The binding site on UPF0102 protein A2918_03765, from Candidatus Yanofskybacteria, poses a mixed chemical problem. A strand edge offers backbone hydrogen bonds, while the neighboring helix presents aromatic and aliphatic side chains among charged ones. A binder has to cover the oily surface without leaving polar groups stripped of water and short of a partner.

The target sequence is: MKNHNYIDFGSFAEGLAEEFLKKRGYKILGRNYRKPWGEVDIIAEKEGIIIFVEVKASDSPAPKGFEPEKRVNDNKIKRIKRAAQTYIQQNNLDNRSWQIDIIAIELNKDRGVAKITHFKNVGV

We begin with this 64-residue minibinder: MSKKRKYIKVVYNLKIKYDHEVAKQAKNPMDLYLKLRKKGLSKSAAYRKVLDLVAETPTEEVIQ

Predicted complex (target, then binder):
Amino acid sequence: MKNHNYIDFGSFAEGLAEEFLKKRGYKILGRNYRKPWGEVDIIAEKEGIIIFVEVKASDSPAPKGFEPEKRVNDNKIKRIKRAAQTYIQQNNLDNRSWQIDIIAIELNKDRGVAKITHFKNVGV
Amino acid sequence: MSKKRKYIKVVYNLKIKYDHEVAKQAKNPMDLYLKLRKKGLSKSAAYRKVLDLVAETPTEEVIQ
């Protein structure tokens, strides 16, 4: 098995997003929180707010009019919200503010450029 | 209850700084990560180094 010679883009994106958050002062509380009714890629905290993060990975630039936030459909937001509510309840965090963020990572392999877009406080 | 909340969109364009020795041979940030891992850096250290070796140009918008 050749773990150090290969990483799929999704795994790379999730790791990059985590370190991106750490560099910006977020404390990582959990990863890959899964329930039958929903899931969250990263759970973090900053300034007393619990942040539930969905990581979207793409290896091509988004066309105009197809911004990454438009590719996270309502059903996905519902699943994140259900998992977030479960996490909050199970960890006695009911009095804490919380929000959903999206981190979109686009890799343009031909131009040596990556773009990270952090959408803070999406969904209601 | 059905009020729209403002959200913030921050865009970071990550371009490798080709004036660094280890970055000169990397084709993109993912390739850089893999090269650093082959040199023995841990996953966390490699990701941090990738973020340190790229230029960031943040642009911030408030979206309603």
């Amino acid at each position: 098995m050749k773990n150090h010679n290969y990483i799929d883009f999704g795994s790379f994106a999730e790791g990059l997003a985590e370190e991106f958050l750490k560099k910006r002062g977020y404390k990582i509380l959990g990863r890959n929180y899964r329930k039958p009714w929903g899931e969250v890629d990263i759970i973090a905290e900053k300034e007393g707010i619990i942040i539930f993060v969905e990581v979207k990975a793409s290896d091509s630039p988004a066309p105009k009019g197809f911004e990454p936030e438009k590719r996270v459909n309502d059903n996905k937001i519902k699943r994140i919200k259900r998992a977030a509510q479960t996490y909050i309840q199970q960890n006695n965090l009911d009095n804490r503010s919380w929000q959903i963020d999206i981190i979109a990572i686009e890799l343009n392999k031909d131009r040596g450029v990556a773009k990270i877009t952090h959408f803070k406080n999406v969904g209601v | 209850m059905s009020k729209k909340r403002k959200y913030i969109k921050v865009v970071y364009n990550l371009k490798i700084k080709y004036d660094h020795e280890v970055a000169k041979q990397a084709k993109n940030p993912m390739d850089l990560y893999l090269k650093l891992r082959k040199k023995g850096l841990s996953k966390s250290a490699a990701y941090r180094k990738v973020l340190d070796l790229v230029a960031e140009t943040p642009t911030e918008e408030v979206i309603q």

All structures and binding outcomes here are computational estimates, and none has been measured. Each candidate makes one substitution in the parent sequence, meaning the best design so far, and is compared with it.

## Candidate 1: Tyr33

Changing binder Tyr33 to Ala leaves predicted binding about the same. In the binder's first helix, the tyrosine rests against target Ile7 and Phe12, whereas alanine reaches only Phe12. The ring appears dispensable, although small gains and losses elsewhere may mask its contribution. The parent sequence keeps Tyr33.

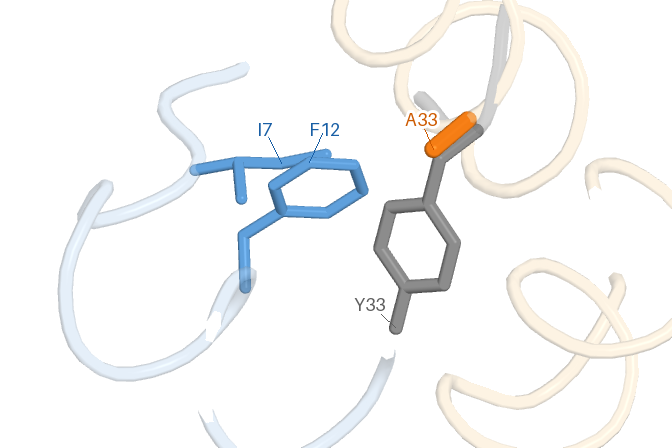
Binder Tyr33 to Ala, with the old side chain in gray, the new one in orange, and target Ile7 and Phe12 in blue. Here and below, any dashes link polar atoms that lie close in one sampled model; the text follows the consensus of the predictions, so the two can differ.

## Candidate 2: Tyr12

Tyr12 to Gln, in the binder's first strand, is neither favored nor disfavored by the calculation. Tyrosine contacts target Phe20, Arg24 and Ile116 and hydrogen-bonds to Arg24. Glutamine retains only the Phe20 contact and the backbone hydrogen bond with Ile116, and binder Glu56 loses its salt bridges. What survives may be enough to hold the strand in place. Tyr12 stays.

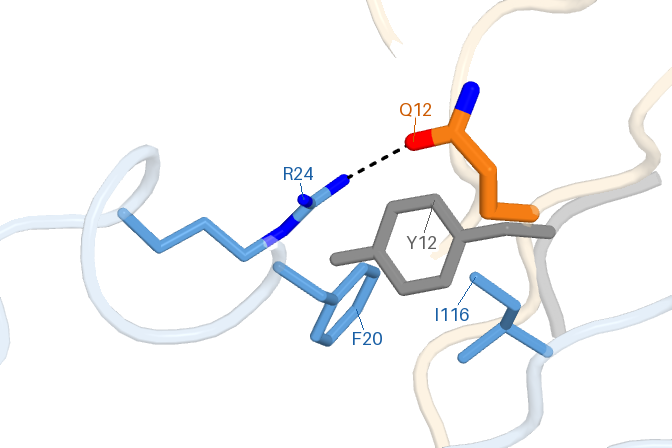
Binder Tyr12 to Gln beside target Phe20, Arg24 and Ile116.

## Candidate 3: Asp52

With Asp52 to Thr, the binder is predicted to bind about as well as before. This aspartate in the second helix forms a salt bridge with target Lys23, while threonine finds no lasting partner. Exposed ion pairs often contribute little because water competes for both charges, which may apply here. The substitution is not kept.

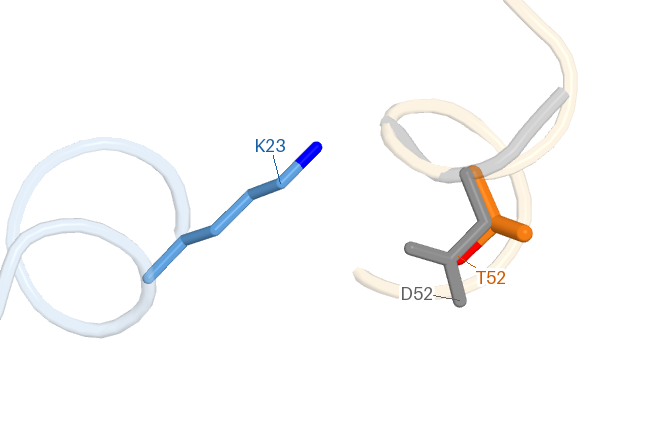
Binder Asp52 to Thr near target Lys23.

## Candidate 4: Met30

Met30 to Gln makes little difference to predicted binding. From the binder's first helix, methionine lies against target Ile7, Phe9, Phe12 and Leu107. Glutamine still meets both phenylalanines and hydrogen-bonds to the Ile7 backbone, perhaps compensating for the lost nonpolar contact. The parent sequence is unchanged.

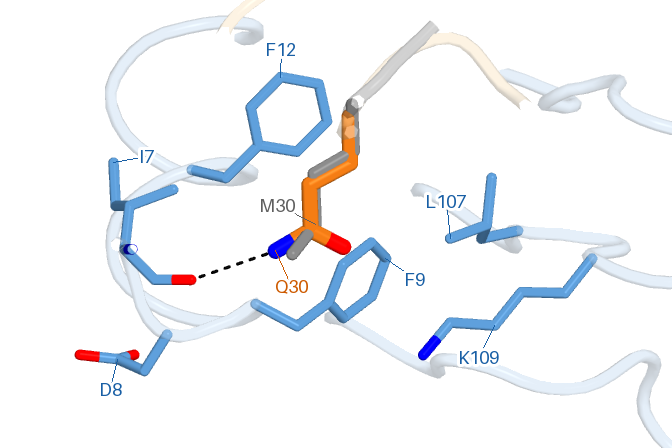
Binder Met30 to Gln among target residues including Ile7, Phe9, Phe12 and Leu107.

## Candidate 5: Ile8

The calculation is indifferent to Ile8 to Asp in the binder's first strand. Both residues pair with target Lys120 through the backbone, an interaction that needs no particular side chain. Aspartate also leans against that lysine, but without an evident salt bridge. Ile8 remains.

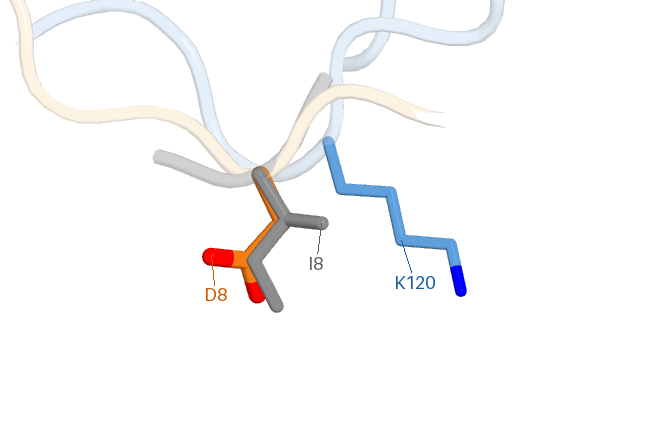
Binder Ile8 to Asp next to target Lys120.

## Candidate 6: Leu51

Leu51 to Asp is predicted to weaken binding. Leucine, in the binder's second helix, nestles against target Leu16, Glu19 and Phe20, and its backbone hydrogen-bonds to Lys23. The aspartate variant cannot be placed reliably on the target, so its contacts are unknown. A likely explanation is that a short, charged side chain covers this oily patch poorly and is repelled by target Glu19. The parent sequence retains leucine.

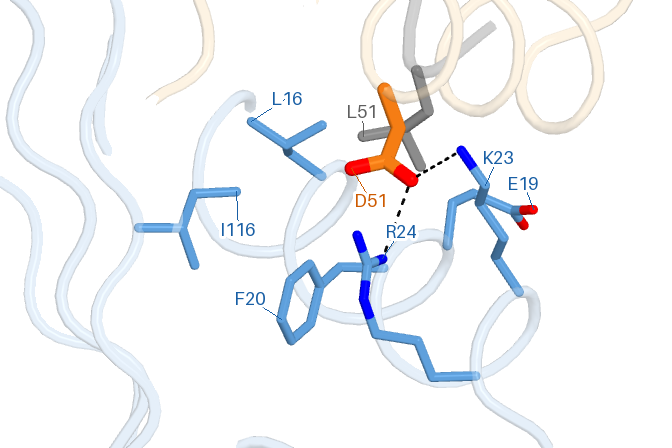
Binder Leu51 to Asp with target residues including Leu16, Glu19, Phe20 and Lys23.

## Candidate 7: Tyr12

Trimming binder Tyr12 to Ala has essentially no effect on predicted binding. Like glutamine, alanine gives up target Arg24 but preserves the Phe20 contact and the backbone bond with Ile116. Together, the two variants suggest that strand pairing matters more here than the aromatic ring. Alanine is not carried forward.

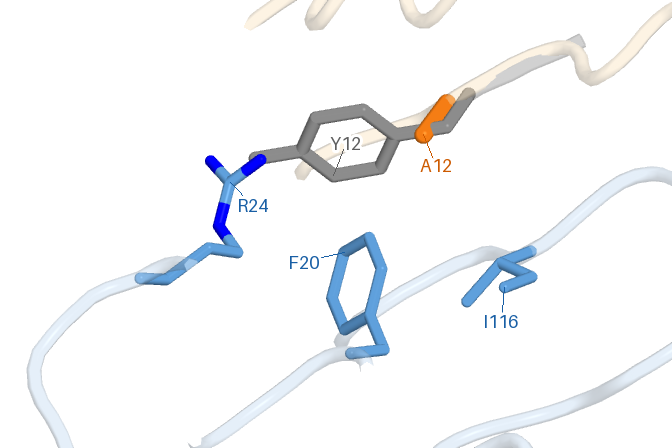
Binder Tyr12 to Ala beside target Phe20, Arg24 and Ile116.

## Candidate 8: Lys27

Lys27 to Arg, in a binder loop, is predicted to bind much like the parent sequence. Either residue only grazes target Lys109 and Gly112, so the broader charged group of arginine seems to have little to engage. Lys27 is retained.

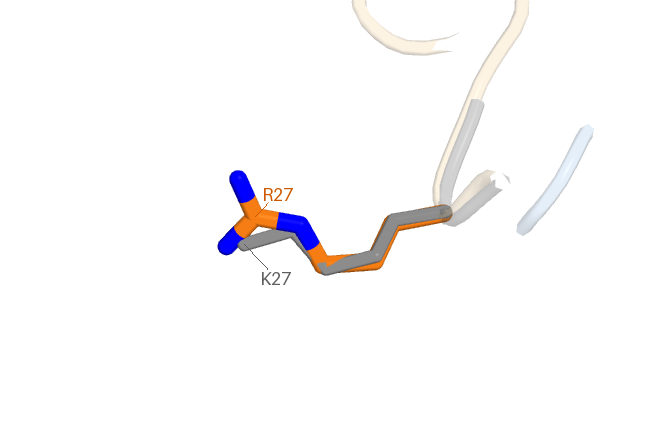
Binder Lys27 to Arg, with no target residue close enough to be drawn.

## Candidate 9: Glu56

Predicted binding holds steady when binder Glu56 is changed to Asp. In the second strand, glutamate forms salt bridges with target Lys23 and Arg24, and the shorter aspartate reaches only Arg24. As at binder position 52, an ion pair with target Lys23 looks expendable. Glu56 stays.

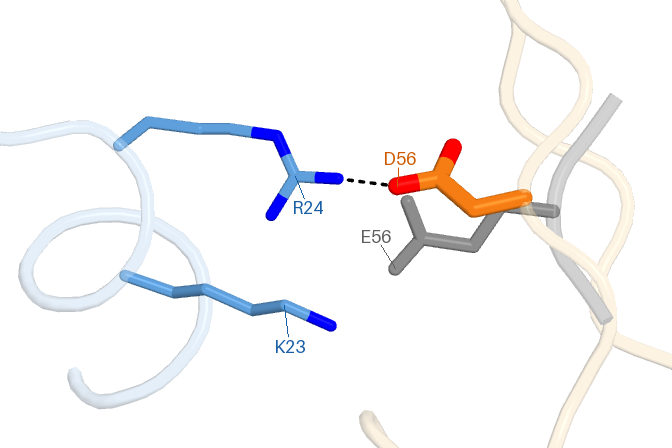
Binder Glu56 to Asp near target Lys23 and Arg24.

## Candidate 10: Met30

Binder Met30 to Ile comes out about even in the calculation. The branched isoleucine keeps target Phe9, Phe12 and Leu107 but loses Ile7, and binder Asn28 and Pro29 shed some contacts. Since glutamine is also tolerated, this position seems to accept different ways of covering the phenylalanines. Methionine remains.

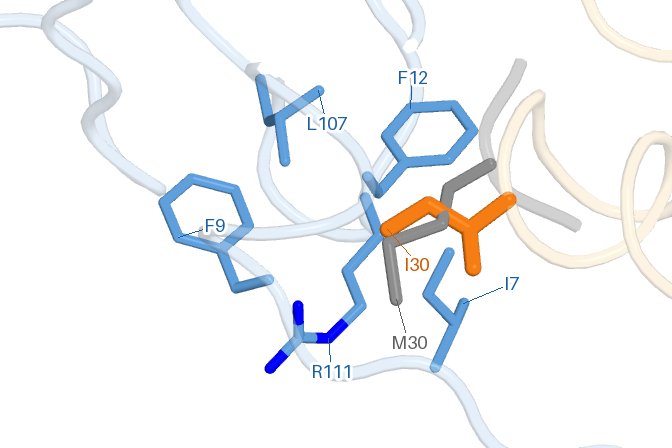
Binder Met30 to Ile among target Ile7, Phe9, Phe12, Leu107 and Arg111.

## Candidate 11: Val11

Val11 to Phe, in the binder's first strand, is predicted neither to boost nor to diminish binding. Valine touches target Lys115, while the larger ring makes no consistent contact. The binder also shifts, gaining a contact with target Asn5 and losing others with Leu107 and Lys23. The extra bulk apparently finds no pocket to fill, and it is not adopted.

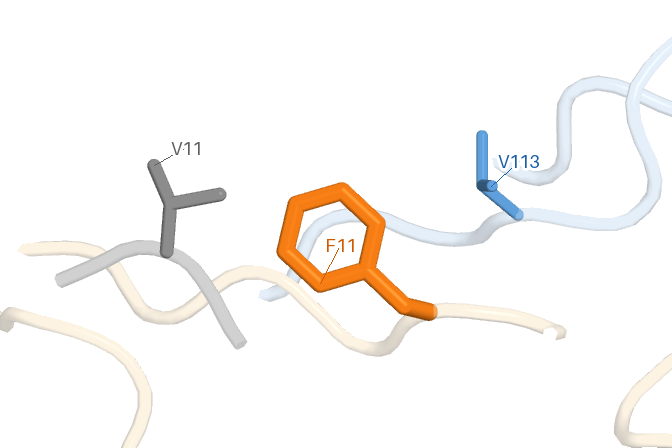
Binder Val11 to Phe near target Val113, with the old binder superimposed on the new pose.

## Candidate 12: Lys38

Changing binder Lys38 to Gly leaves the binding prediction level. Lysine, in the first helix, lies against target Asn5, which glycine scarcely reaches. Elsewhere, binder Arg5 picks up target Val124. The lysine contact is probably minor, but removing it offers no advantage, so the parent sequence stands.

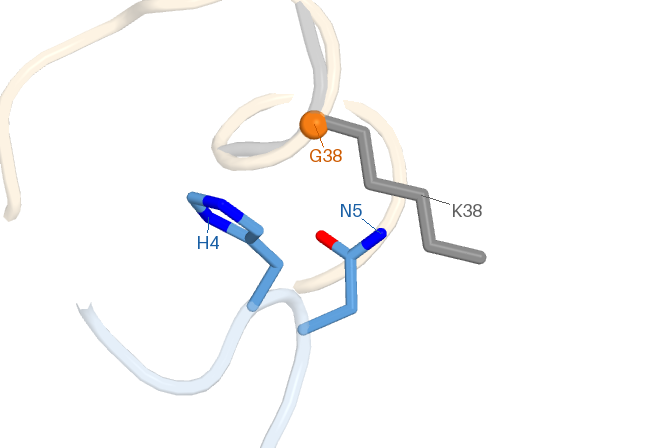
Binder Lys38 to Gly near target His4 and Asn5.

## Candidate 13: Tyr47

Tyr47 to Ile, in the binder's second helix, is predicted to strengthen binding. Tyrosine contacts target Phe12, Gly15, Leu16 and Glu19 and hydrogen-bonds to the Phe12 backbone. Isoleucine keeps Gly15, Leu16 and Glu19. Binder Lys43 gains hydrogen bonds to target Ser11, and binder Asn13 meets target Val113, while some contacts lapse, including the bond from binder Ser44 to target Glu19.

Glycine leaves a shallow hollow on a helix, and a compact nonpolar side chain may fit over target Gly15 more comfortably than a long ring. The Ser11 interaction is unlikely to be the whole explanation, since part of it also appears with Tyr33 to Ala. This candidate becomes the parent sequence.

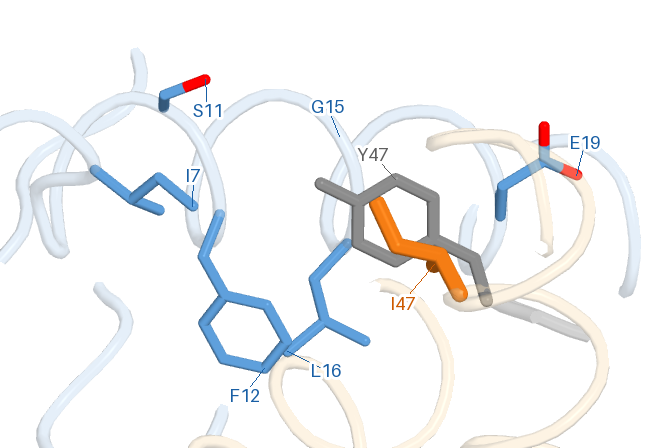
Binder Tyr47 to Ile facing target residues including Ser11, Phe12, Gly15, Leu16 and Glu19.

## Candidate 14: Arg5

On the parent sequence carrying Ile47, Arg5 to Lys brings no appreciable change in predicted binding. This loop arginine only brushes target Val124, and lysine settles more closely against it, while binder Asp52 loses its salt bridge with target Lys23. These changes may be small or may cancel. Arg5 is kept.

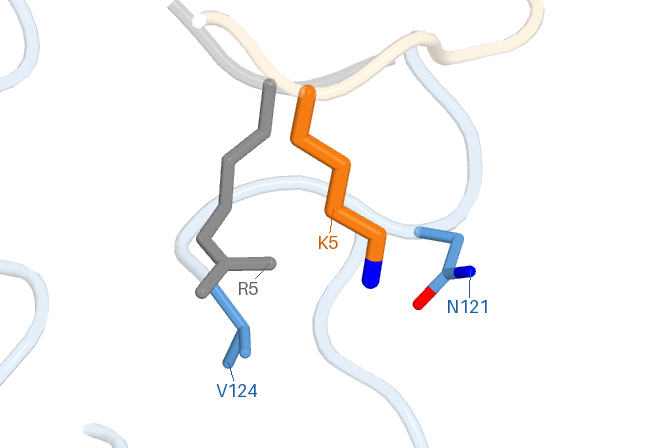
Binder Arg5 to Lys near target Asn121 and Val124.

## Candidate 15: Lys6

A binder with Lys6 to Leu is predicted to bind about equally well. Both residues sit in a loop at the fringe of the interface, hardly meeting target Asn121, so leucine presumably has little surface to bury. The parent sequence keeps Lys6.

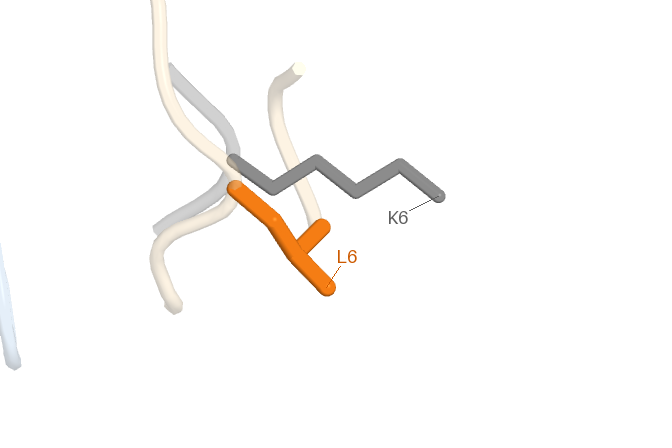
Binder Lys6 to Leu, with no target residue near enough to show.

## Candidate 16: Pro29

The calculation favors Pro29 to Phe in the binder's first helix. Proline contacts target Val113 and Ala114, and phenylalanine extends that coverage to Leu107 and Gly112. Binder Ile16 and Lys27 also gain backbone hydrogen bonds with target Gly112, although binder Asn13 and Asn28 lose contacts. The ring plausibly fills a nonpolar space and helps seat the target's loop against the binder backbone. This substitution is carried forward.

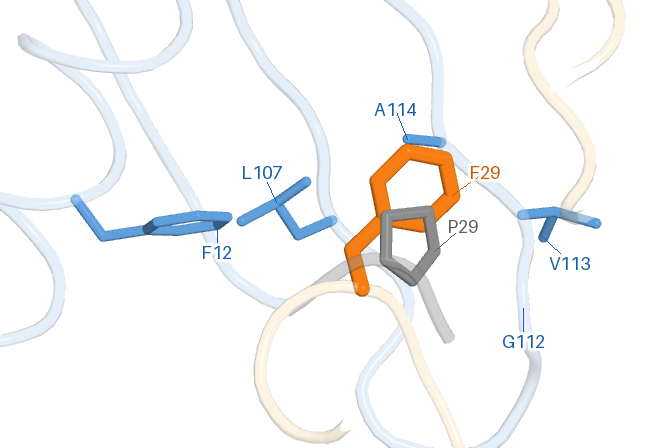
Binder Pro29 to Phe among target Phe12, Leu107, Gly112, Val113 and Ala114.

## The resulting design

The best design combines Tyr47 to Ile with Pro29 to Phe and is predicted to bind far better than the starting minibinder.

Its sequence is: MSKKRKYIKVVYNLKIKYDHEVAKQAKNFMDLYLKLRKKGLSKSAAIRKVLDLVAETPTEEVIQ

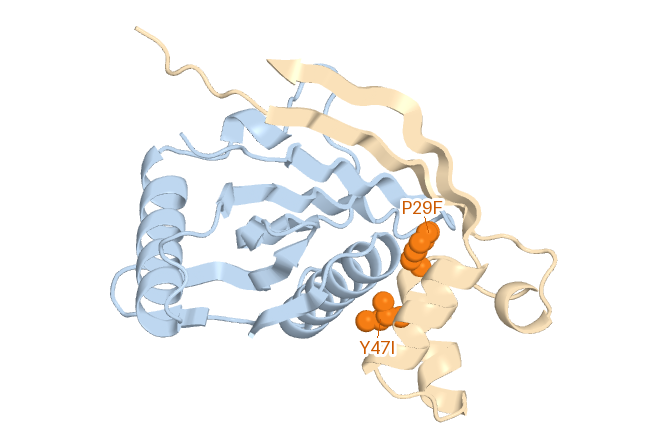
The whole final complex, with the target in pale blue, the binder in pale orange, and binder Phe29 and Ile47 as orange spheres.

## What this target wants

The predictions favor a binder that pairs with the target's strand edge and covers the adjacent nonpolar surface. Binder positions 8, 10, 12, 14 and 16 make backbone hydrogen bonds with target Lys120, His118, Ile116, Ala114 and Gly112, respectively. Side-chain identity appears flexible at positions 8 and 12.

The favored side chains are a compact aliphatic one at binder position 47, over target Gly15 and Leu16; leucine at 51, against target Leu16 and Phe20; and an aromatic ring at 29, reaching target Leu107 and Gly112. Binder positions 30 and 33 cover target Phe12 and tolerate the replacements tried.

The substitution to avoid is aspartate at position 51, and by inference other negative charges on that oily patch beside target Glu19. Adjusting peripheral salt bridges or lightly touching loop residues offers little predicted benefit compared with fitting nonpolar side chains to the target's shape.